# A nanobody against a CopG family regulator

The target is a bacterial CopG family transcriptional regulator: MEVIHISESEKVTINLGAVDLGQIDLLVDQGFYSNRTDFIRQSIRQQLTVHSAEIKQMTTDKYTVFGVVKFNIDELEGLKQGNREVDIRLIGTLIIAEDVPLELVQETFTSVKVFGIIKARPDIKSYLQTLRDHS

The starting nanobody, numbered sequentially along its chain: QVQLQESGGGLVQAGGSLRLSCAASGYTDSIDAMGWYRQAPGKEREFVAAISRDGRTYYADSVKGRFTISRDNAKNTVYLQMNSLKPEDTAVYYCAADDDDPGNEYYWGQGTQVTVSS

All structures and binding outcomes here are computed predictions, not measurements.

## The binder's loops and the target's strands

The first variant changes binder Ser52 to Tyr, Thr57 to Ala and Tyr106 to Ile. Ser52 and Thr57, in CDR2, graze the target, while Tyr106, in CDR3, rests on target Phe115 and hydrogen-bonds to the backbone there and at Val114. The result is a large predicted loss, with no reliable pose. Isoleucine cannot make those side-chain bonds, which may contribute. The starting design remains the baseline.

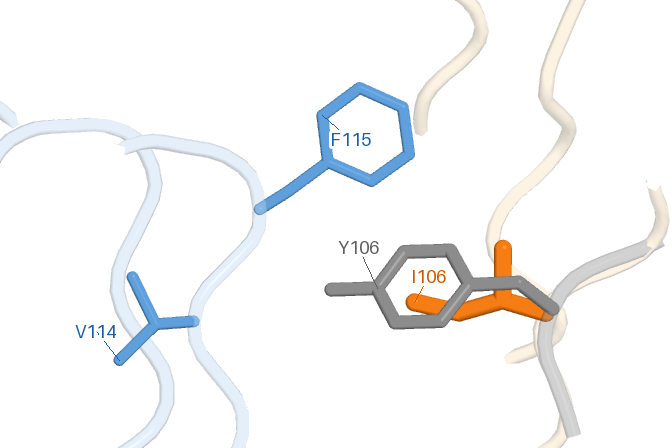
Tyr106 to Ile overlaid near target Val114 and Phe115, with old side chains gray, new ones orange and target residues blue. Dashes in these pictures mark polar contacts in a single prediction; the text counts only contacts that most of the models share.

Next come Asp32 to Gln, Ala33 to Leu and Arg56 to Phe. In CDR1, Asp32 contacts target Lys62 and Tyr63, and Ala33 fits against target Tyr63, Ile91 and Phe115; binder Arg56 lies on target Phe66. Computed binding goes down sharply and the placement becomes uncertain. Leucine may overfill the alanine's space.

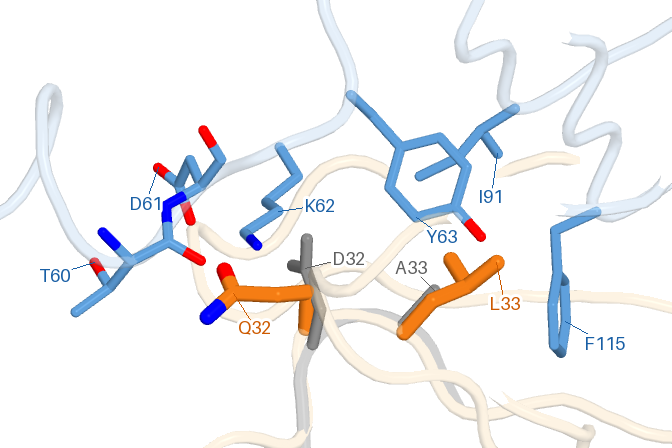
Ala33 to Leu and Asp32 to Gln overlaid near target Tyr63, Ile91 and Phe115.

Another variant combines Tyr27 to Trp, Gly35 to Ala and Tyr58 to Gly. Tyr27 has no lasting contact and Gly35 skims target Phe115, but Tyr58 covers target Phe66, Gly67 and Gly92 and hydrogen-bonds to Thr93. It scores far below the baseline, without a dependable pose. Removing the tyrosine's ring and hydroxyl is a likely cause.

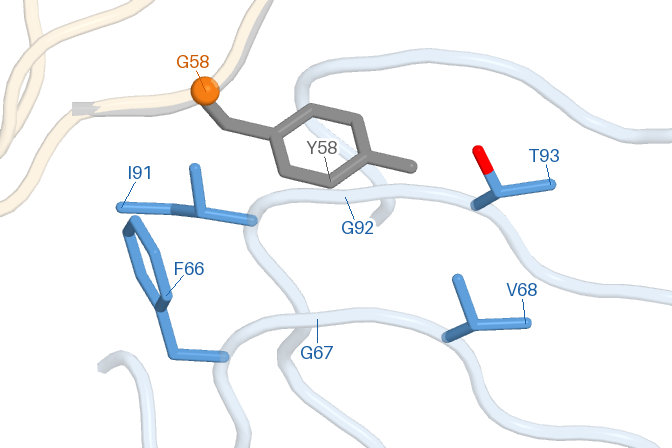
Tyr58 to Gly overlaid near target Phe66, Gly92 and Thr93.

## CDR3 and its neighbors

Thr57 to Glu accompanies Asp98 to Ser and Asp100 to Leu. Thr57 brushes target Phe66; Asp98 hydrogen-bonds to target Tyr63 and forms a salt bridge with Lys113; Asp100 contacts target Lys62. This is a predicted gain and becomes the baseline.

The pose shifts. Glu57 remains marginal, Ser98 meets target Phe115, and Leu100 lies against target Lys56, Gln57 and Thr60, with a backbone hydrogen bond to Thr60. Binder Asp32 and Asp101 gain salt bridges to target Arg89 and Lys56, respectively, while packing on target Tyr63 is lost. A less acidic CDR3 may settle more easily beside nonpolar surface, though no replacement is tested alone.

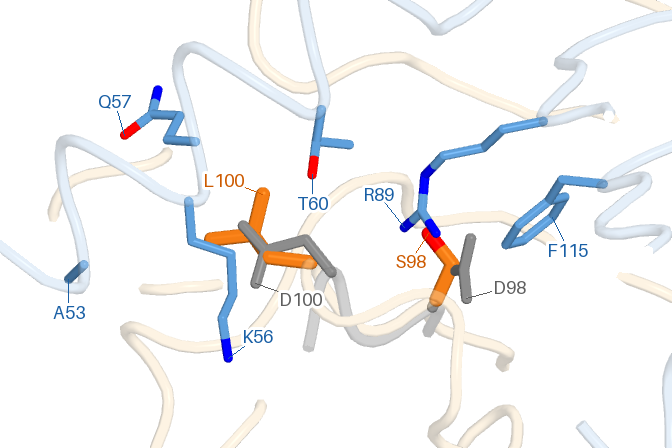
Asp100 to Leu and Asp98 to Ser overlaid in the new pose near target Lys56, Gln57, Thr60 and Phe115.

The following variant takes Gly35 to Asn, Ala50 to Ser and Glu105 to Met. Gly35 borders target Phe115, Ala50 presses against it, and Glu105 just reaches target Lys113 and Asp133. It is expected to be a much weaker binder, and no clear pose emerges. Polar groups may be costly to bury beside the phenyl ring.

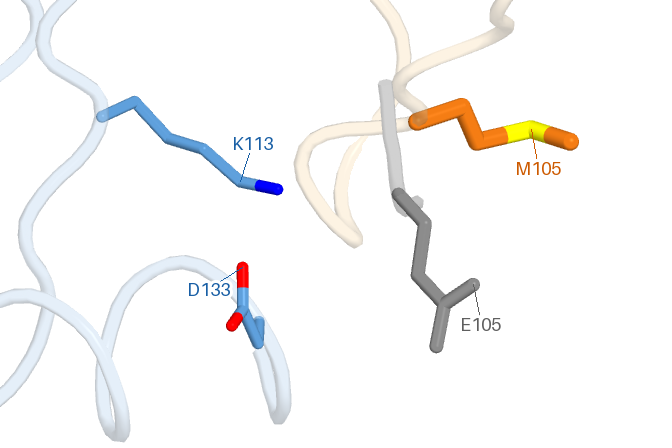
Glu105 to Met overlaid near target Lys113 and Asp133.

Ala50 to Ile is then tried with Leu100 to Val and Gly103 to Arg. Ala50 touches target Phe115, Leu100 lines target Lys56, Gln57 and Thr60, and Gly103 has no regular partner. The set is expected to reduce affinity greatly and leaves the pose unresolved. Isoleucine could crowd the ring, and valine has less reach than leucine.

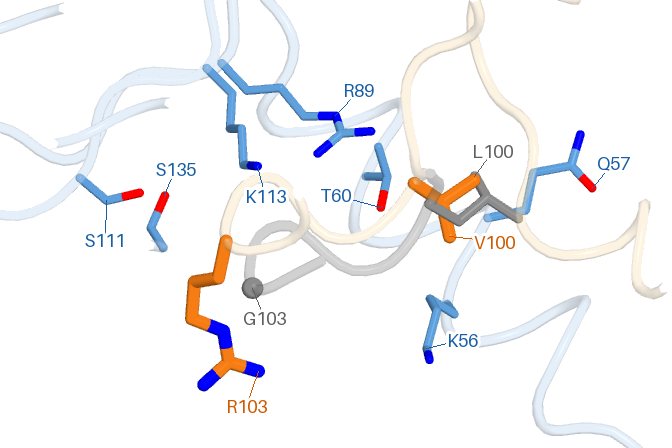
Leu100 to Val and Gly103 to Arg overlaid near target Lys56, Thr60, Arg89 and Lys113.

Tyr58 to Ala comes with Asp99 to Glu and Gly103 to Ser. Tyr58 spans the patch around target Phe66, Asp99 makes a backbone hydrogen bond with target Arg89, and Gly103 is free. Computed binding goes down steeply, with no trustworthy placement. A methyl group probably cannot replace the tyrosine's broad contact.

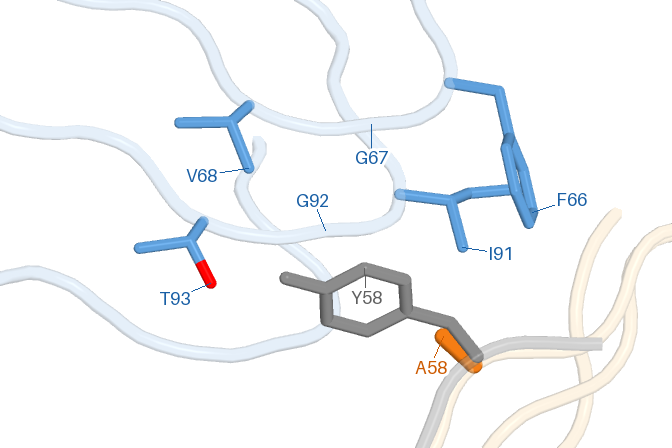
Tyr58 to Ala overlaid near target Phe66, Gly92 and Thr93.

The next replacements are Asp32 to Glu, Glu105 to Asp and Tyr106 to Asp. Asp32 pairs with target Arg89 but sits near the like-charged Asp61; Glu105 skims target Lys113 and Asp133; Tyr106 holds target Val114 and Phe115. The variant scores far above the baseline and takes its place.

In a shifted pose, Asp106 forms salt bridges with target Lys113 and Arg132, while Glu32 and Asp105 make only glancing contact. Binder Ser52, Tyr58 and Leu100 gain packing on target Phe66, Val68 and Ile91, respectively, and Leu100 loses its bond to target Thr60. A carboxylate meeting two positive side chains is a plausible explanation, though the replacements share the credit.

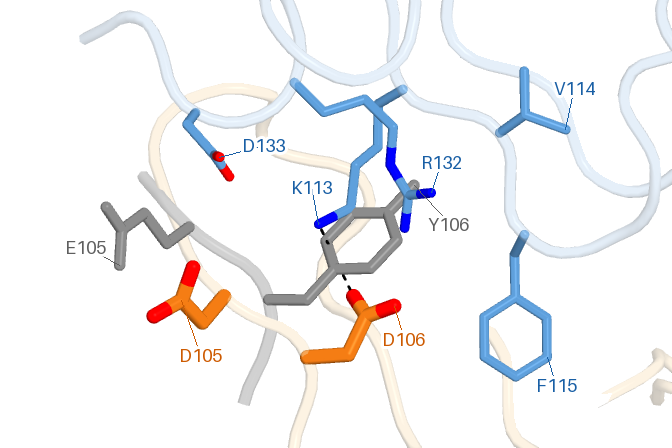
Tyr106 to Asp and Glu105 to Asp near target Lys113, Phe115 and Arg132.

## Around the target's Ile91 and Phe115

Ala33 to Ile, Ala50 to Leu and Pro102 to Ile follow. Both alanines touch target Phe115, Ala33 also meets Ile91, and Pro102 nestles against target Arg89, Ser111, Val112 and Lys113. A large predicted loss results, with no settled pose. The larger side chains may not fit, and losing proline may loosen CDR3.

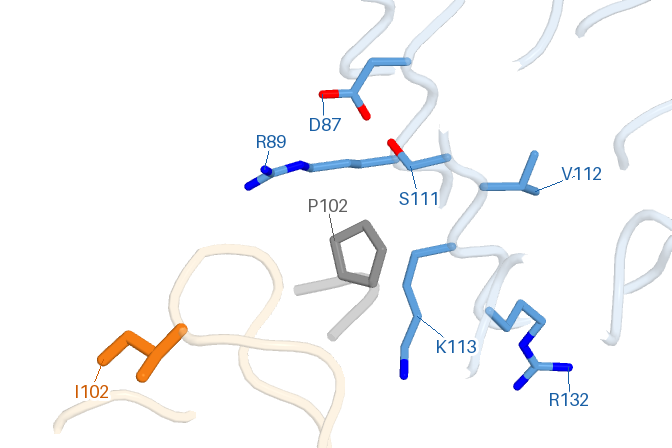
Pro102 to Ile overlaid near target Arg89, Ser111, Val112 and Lys113.

Ala50 to Tyr joins Asp101 to Glu and Asp106 to Phe. Ala50 abuts target Phe115, Asp101 grazes target Lys113, and Asp106 bridges Lys113 and Arg132. This variant is expected to be a far weaker binder.

Tyr50 reaches target Ile91, Gly92, Phe115 and Gly116, and Phe106 also packs broadly, while Glu101 stays peripheral. But the salt bridges at 106 vanish, and the shifted binder's Ser52, Arg56 and Tyr58 lose their packing on target Phe66. The new aromatic contacts apparently cannot compensate.

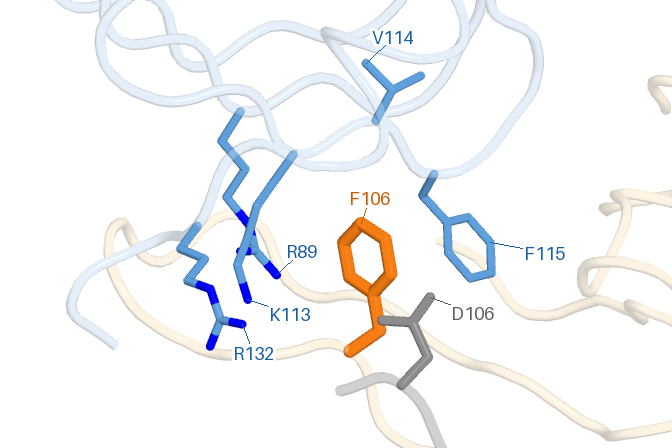
Asp106 to Phe near target Lys113, Phe115 and Arg132.

Another set is Glu32 to Asp, Ala97 to Ile and Ser98 to Phe. Glu32 and Ala97 lightly touch target Ile91 and Phe115, respectively, and Ser98 sits against Phe115. Computed binding goes down substantially. Asp32 and Ile97 find no stable partners. Phe98 spreads over target Ile91 and Lys113 through Phe115, but binder Phe47 loses target Phe115 and binder Tyr58 loses target Phe66 and Val68. Bulk here may disturb packing elsewhere.

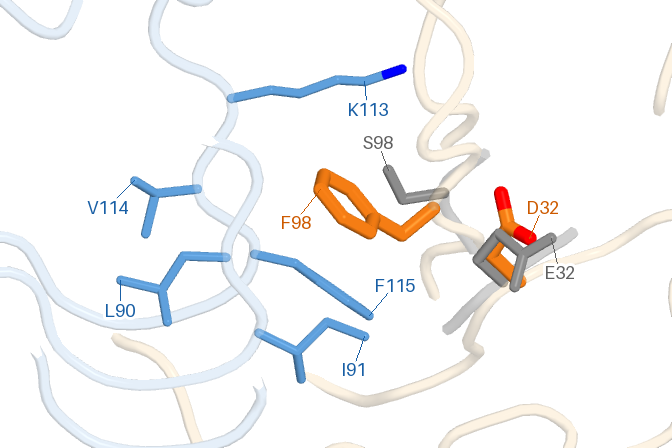
Ser98 to Phe and Glu32 to Asp near target Ile91, Lys113 and Phe115.

Ala33 to Leu is combined with Glu57 to Leu and Pro102 to Phe. Ala33 faces target Ile91 and Phe115, Glu57 skims target Phe66, and Pro102 lies against the strand bearing target Lys113. The variant scores well below the baseline and cannot be placed reliably. Crowding at 33 or 102 is again plausible.

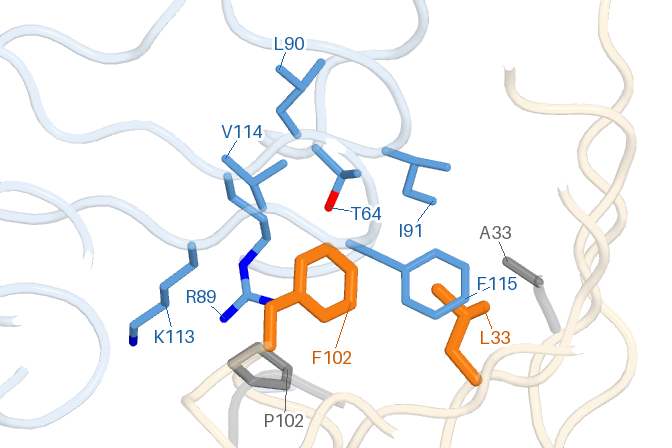
Pro102 to Phe and Ala33 to Leu overlaid near target Arg89, Ile91 and Phe115.

## The basic patch and the Phe66 surface

Next are Ala50 to Pro, Asn104 to Arg and Asp106 to Glu. Ala50 meets target Phe115, Asn104 makes a backbone hydrogen bond with target Lys113, and Asp106 pairs with Lys113 and Arg132. Together the replacements are expected to reduce affinity markedly.

Pro50 touches target Ile91 and Phe115, and Arg104 keeps the backbone bond. Glu106 retains target Lys113 and touches Phe115 but loses Arg132, suggesting that length matters as well as charge. Proline may also strain the binder's strand.

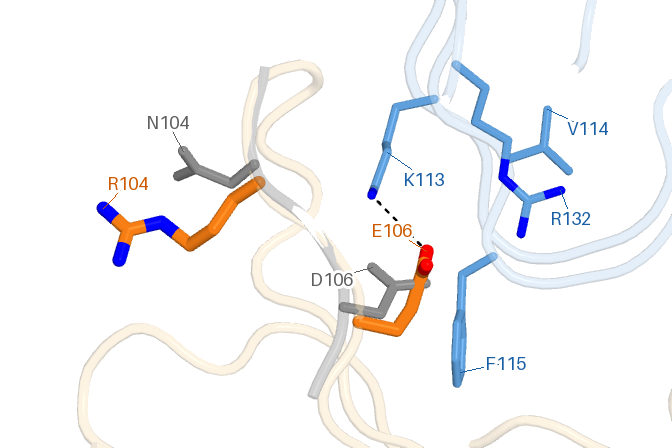
Asp106 to Glu and Asn104 to Arg near target Lys113, Phe115 and Arg132.

Arg56 to Tyr appears alongside Gly103 to Pro and Asp105 to Gly. Arg56 rests on target Phe66, Gly103 grazes target Arg132 and Ser135, and Asp105 grazes target Lys113. The predicted loss is large. Tyr56 keeps target Phe66 and adds a hydrogen bond to the Gly67 backbone, while Pro103 and Gly105 remain marginal. Binder Tyr58, however, slips off target Phe66 and Val68, perhaps displaced by the new ring.

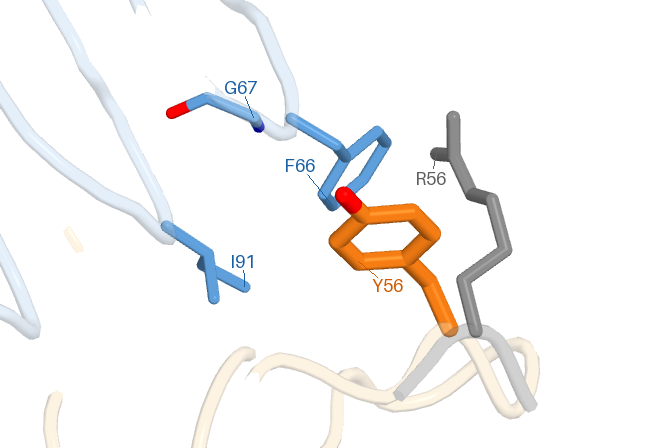
Arg56 to Tyr near target Phe66, Gly67 and Ile91.

A further variant changes Gly35 to Met, Ala97 to Met and Asp106 to Tyr. Gly35 and Ala97 skirt target Phe115, and Asp106 holds target Lys113 and Arg132. Computed binding goes down heavily, leaving no convincing pose. Restoring tyrosine removes the charge pairing, and the methionines may lack room.

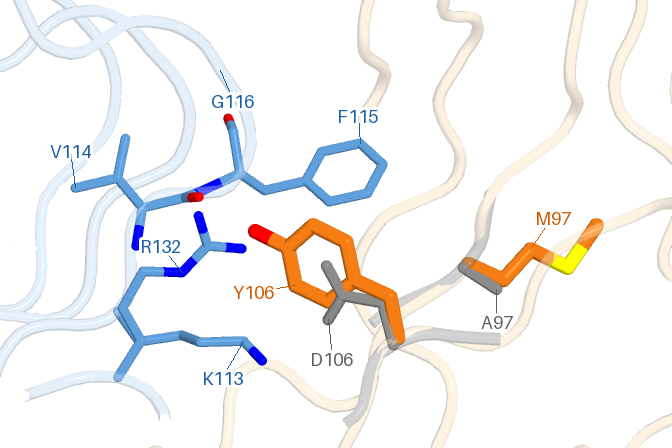
Asp106 to Tyr and Ala97 to Met overlaid near target Lys113, Phe115 and Arg132.

Tyr58 to Thr is grouped with Ala96 to Leu and Asp106 to Gly. Tyr58 covers the surface around target Phe66, Ala96 touches target Phe115, and Asp106 engages the basic pair. A much weaker binder is expected, and its position is uncertain. All three contact regions are altered, so any could be responsible.

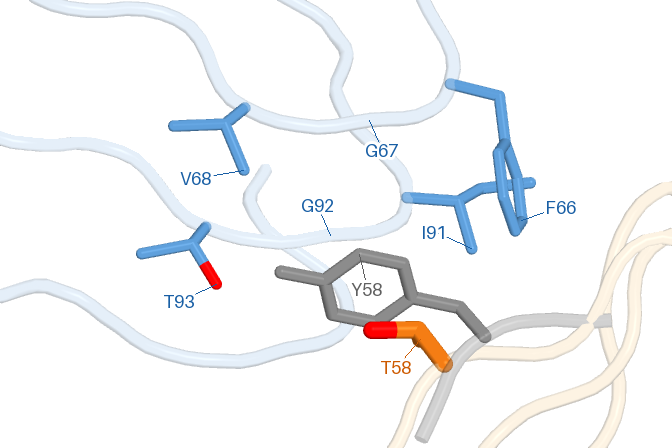
Tyr58 to Thr near target Phe66, Val68 and Thr93.

Leu100 to Asp, Pro102 to Glu and Asp106 to Tyr come next. Leu100 leans on target Ile91, Pro102 on target Arg89 and Ser111 through Lys113, and Asp106 binds target Lys113 and Arg132. This scores far below the baseline, with no credible pose. Acids probably suit the packing positions poorly, while the established salt bridges are forfeited.

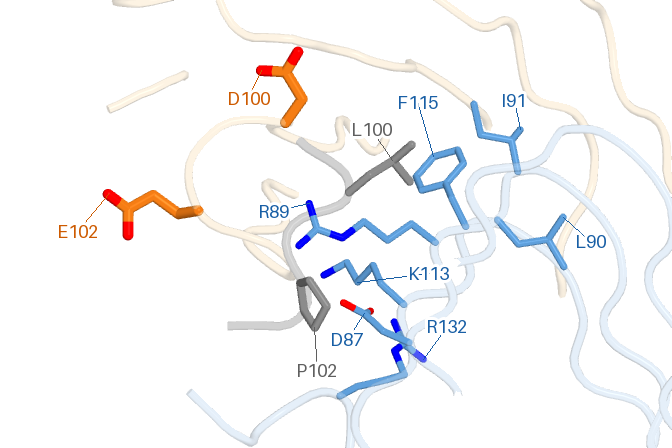
Pro102 to Glu and Leu100 to Asp overlaid near target Arg89, Ile91 and Lys113.

Gly35 to Glu is tested with Gly103 to Ala and Asp105 to Gly. The original residues only brush the target, near Phe115, Arg132 and Lys113, respectively. The predicted loss is severe and the pose undetermined. Such light contacts explain little, though burying a charge beside target Phe115 could be costly.

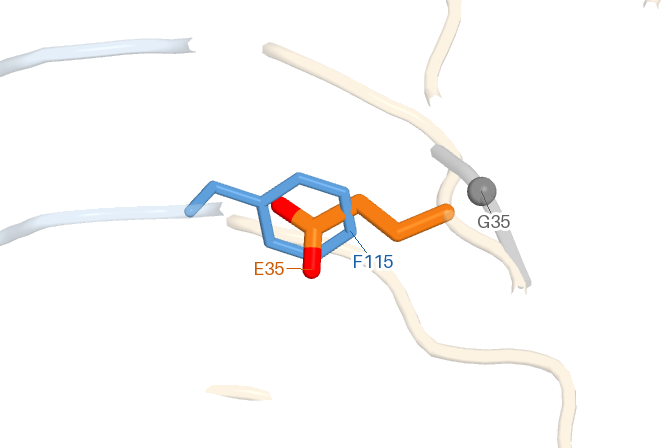
Gly35 to Glu overlaid near target Phe115.

## What the target asks of a binder

The best design carries Asp32 to Glu, Thr57 to Glu, Asp98 to Ser, Asp100 to Leu, Glu105 to Asp and Tyr106 to Asp. It scores far above the start, with a moderately confident predicted interface.

Its sequence is: QVQLQESGGGLVQAGGSLRLSCAASGYTDSIEAMGWYRQAPGKEREFVAAISRDGREYYADSVKGRFTISRDNAKNTVYLQMNSLKPEDTAVYYCAASDLDPGNDDYWGQGTQVTVSS

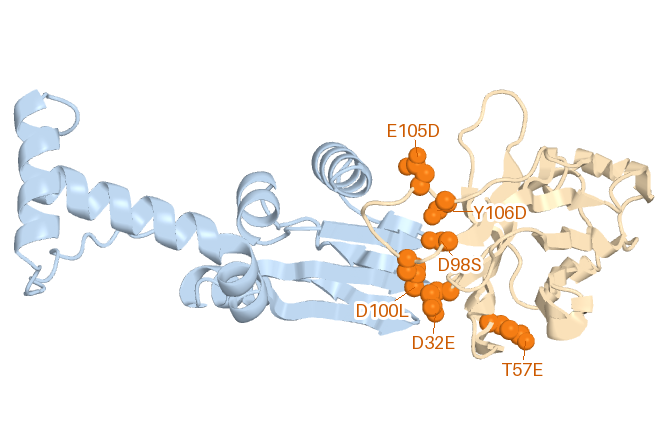
The final complex, with the target pale blue, the binder pale orange and changed side chains as orange spheres.

Because replacements always come in groups, individual preferences are inferences. Around target Phe115, the predictions favor small binder residues: Ala33, Gly35, Ala50, Ala96 and Ser98. They also favor keeping the aromatic framework residues Tyr37 and Phe47, which pack on that ring, and Tyr58, which covers the target's Phe66 patch and hydrogen-bonds to Thr93.

In CDR3, they favor nonpolar Leu100 against target Ile91, compact Pro102 against the Lys113 strand, and a short acid at 106 to meet target Lys113 and Arg132. They argue against added bulk or polar groups at the binder's glycine and alanines beside target Phe115, against shrinking Tyr58, and against trading Asp106's salt bridges for extra packing.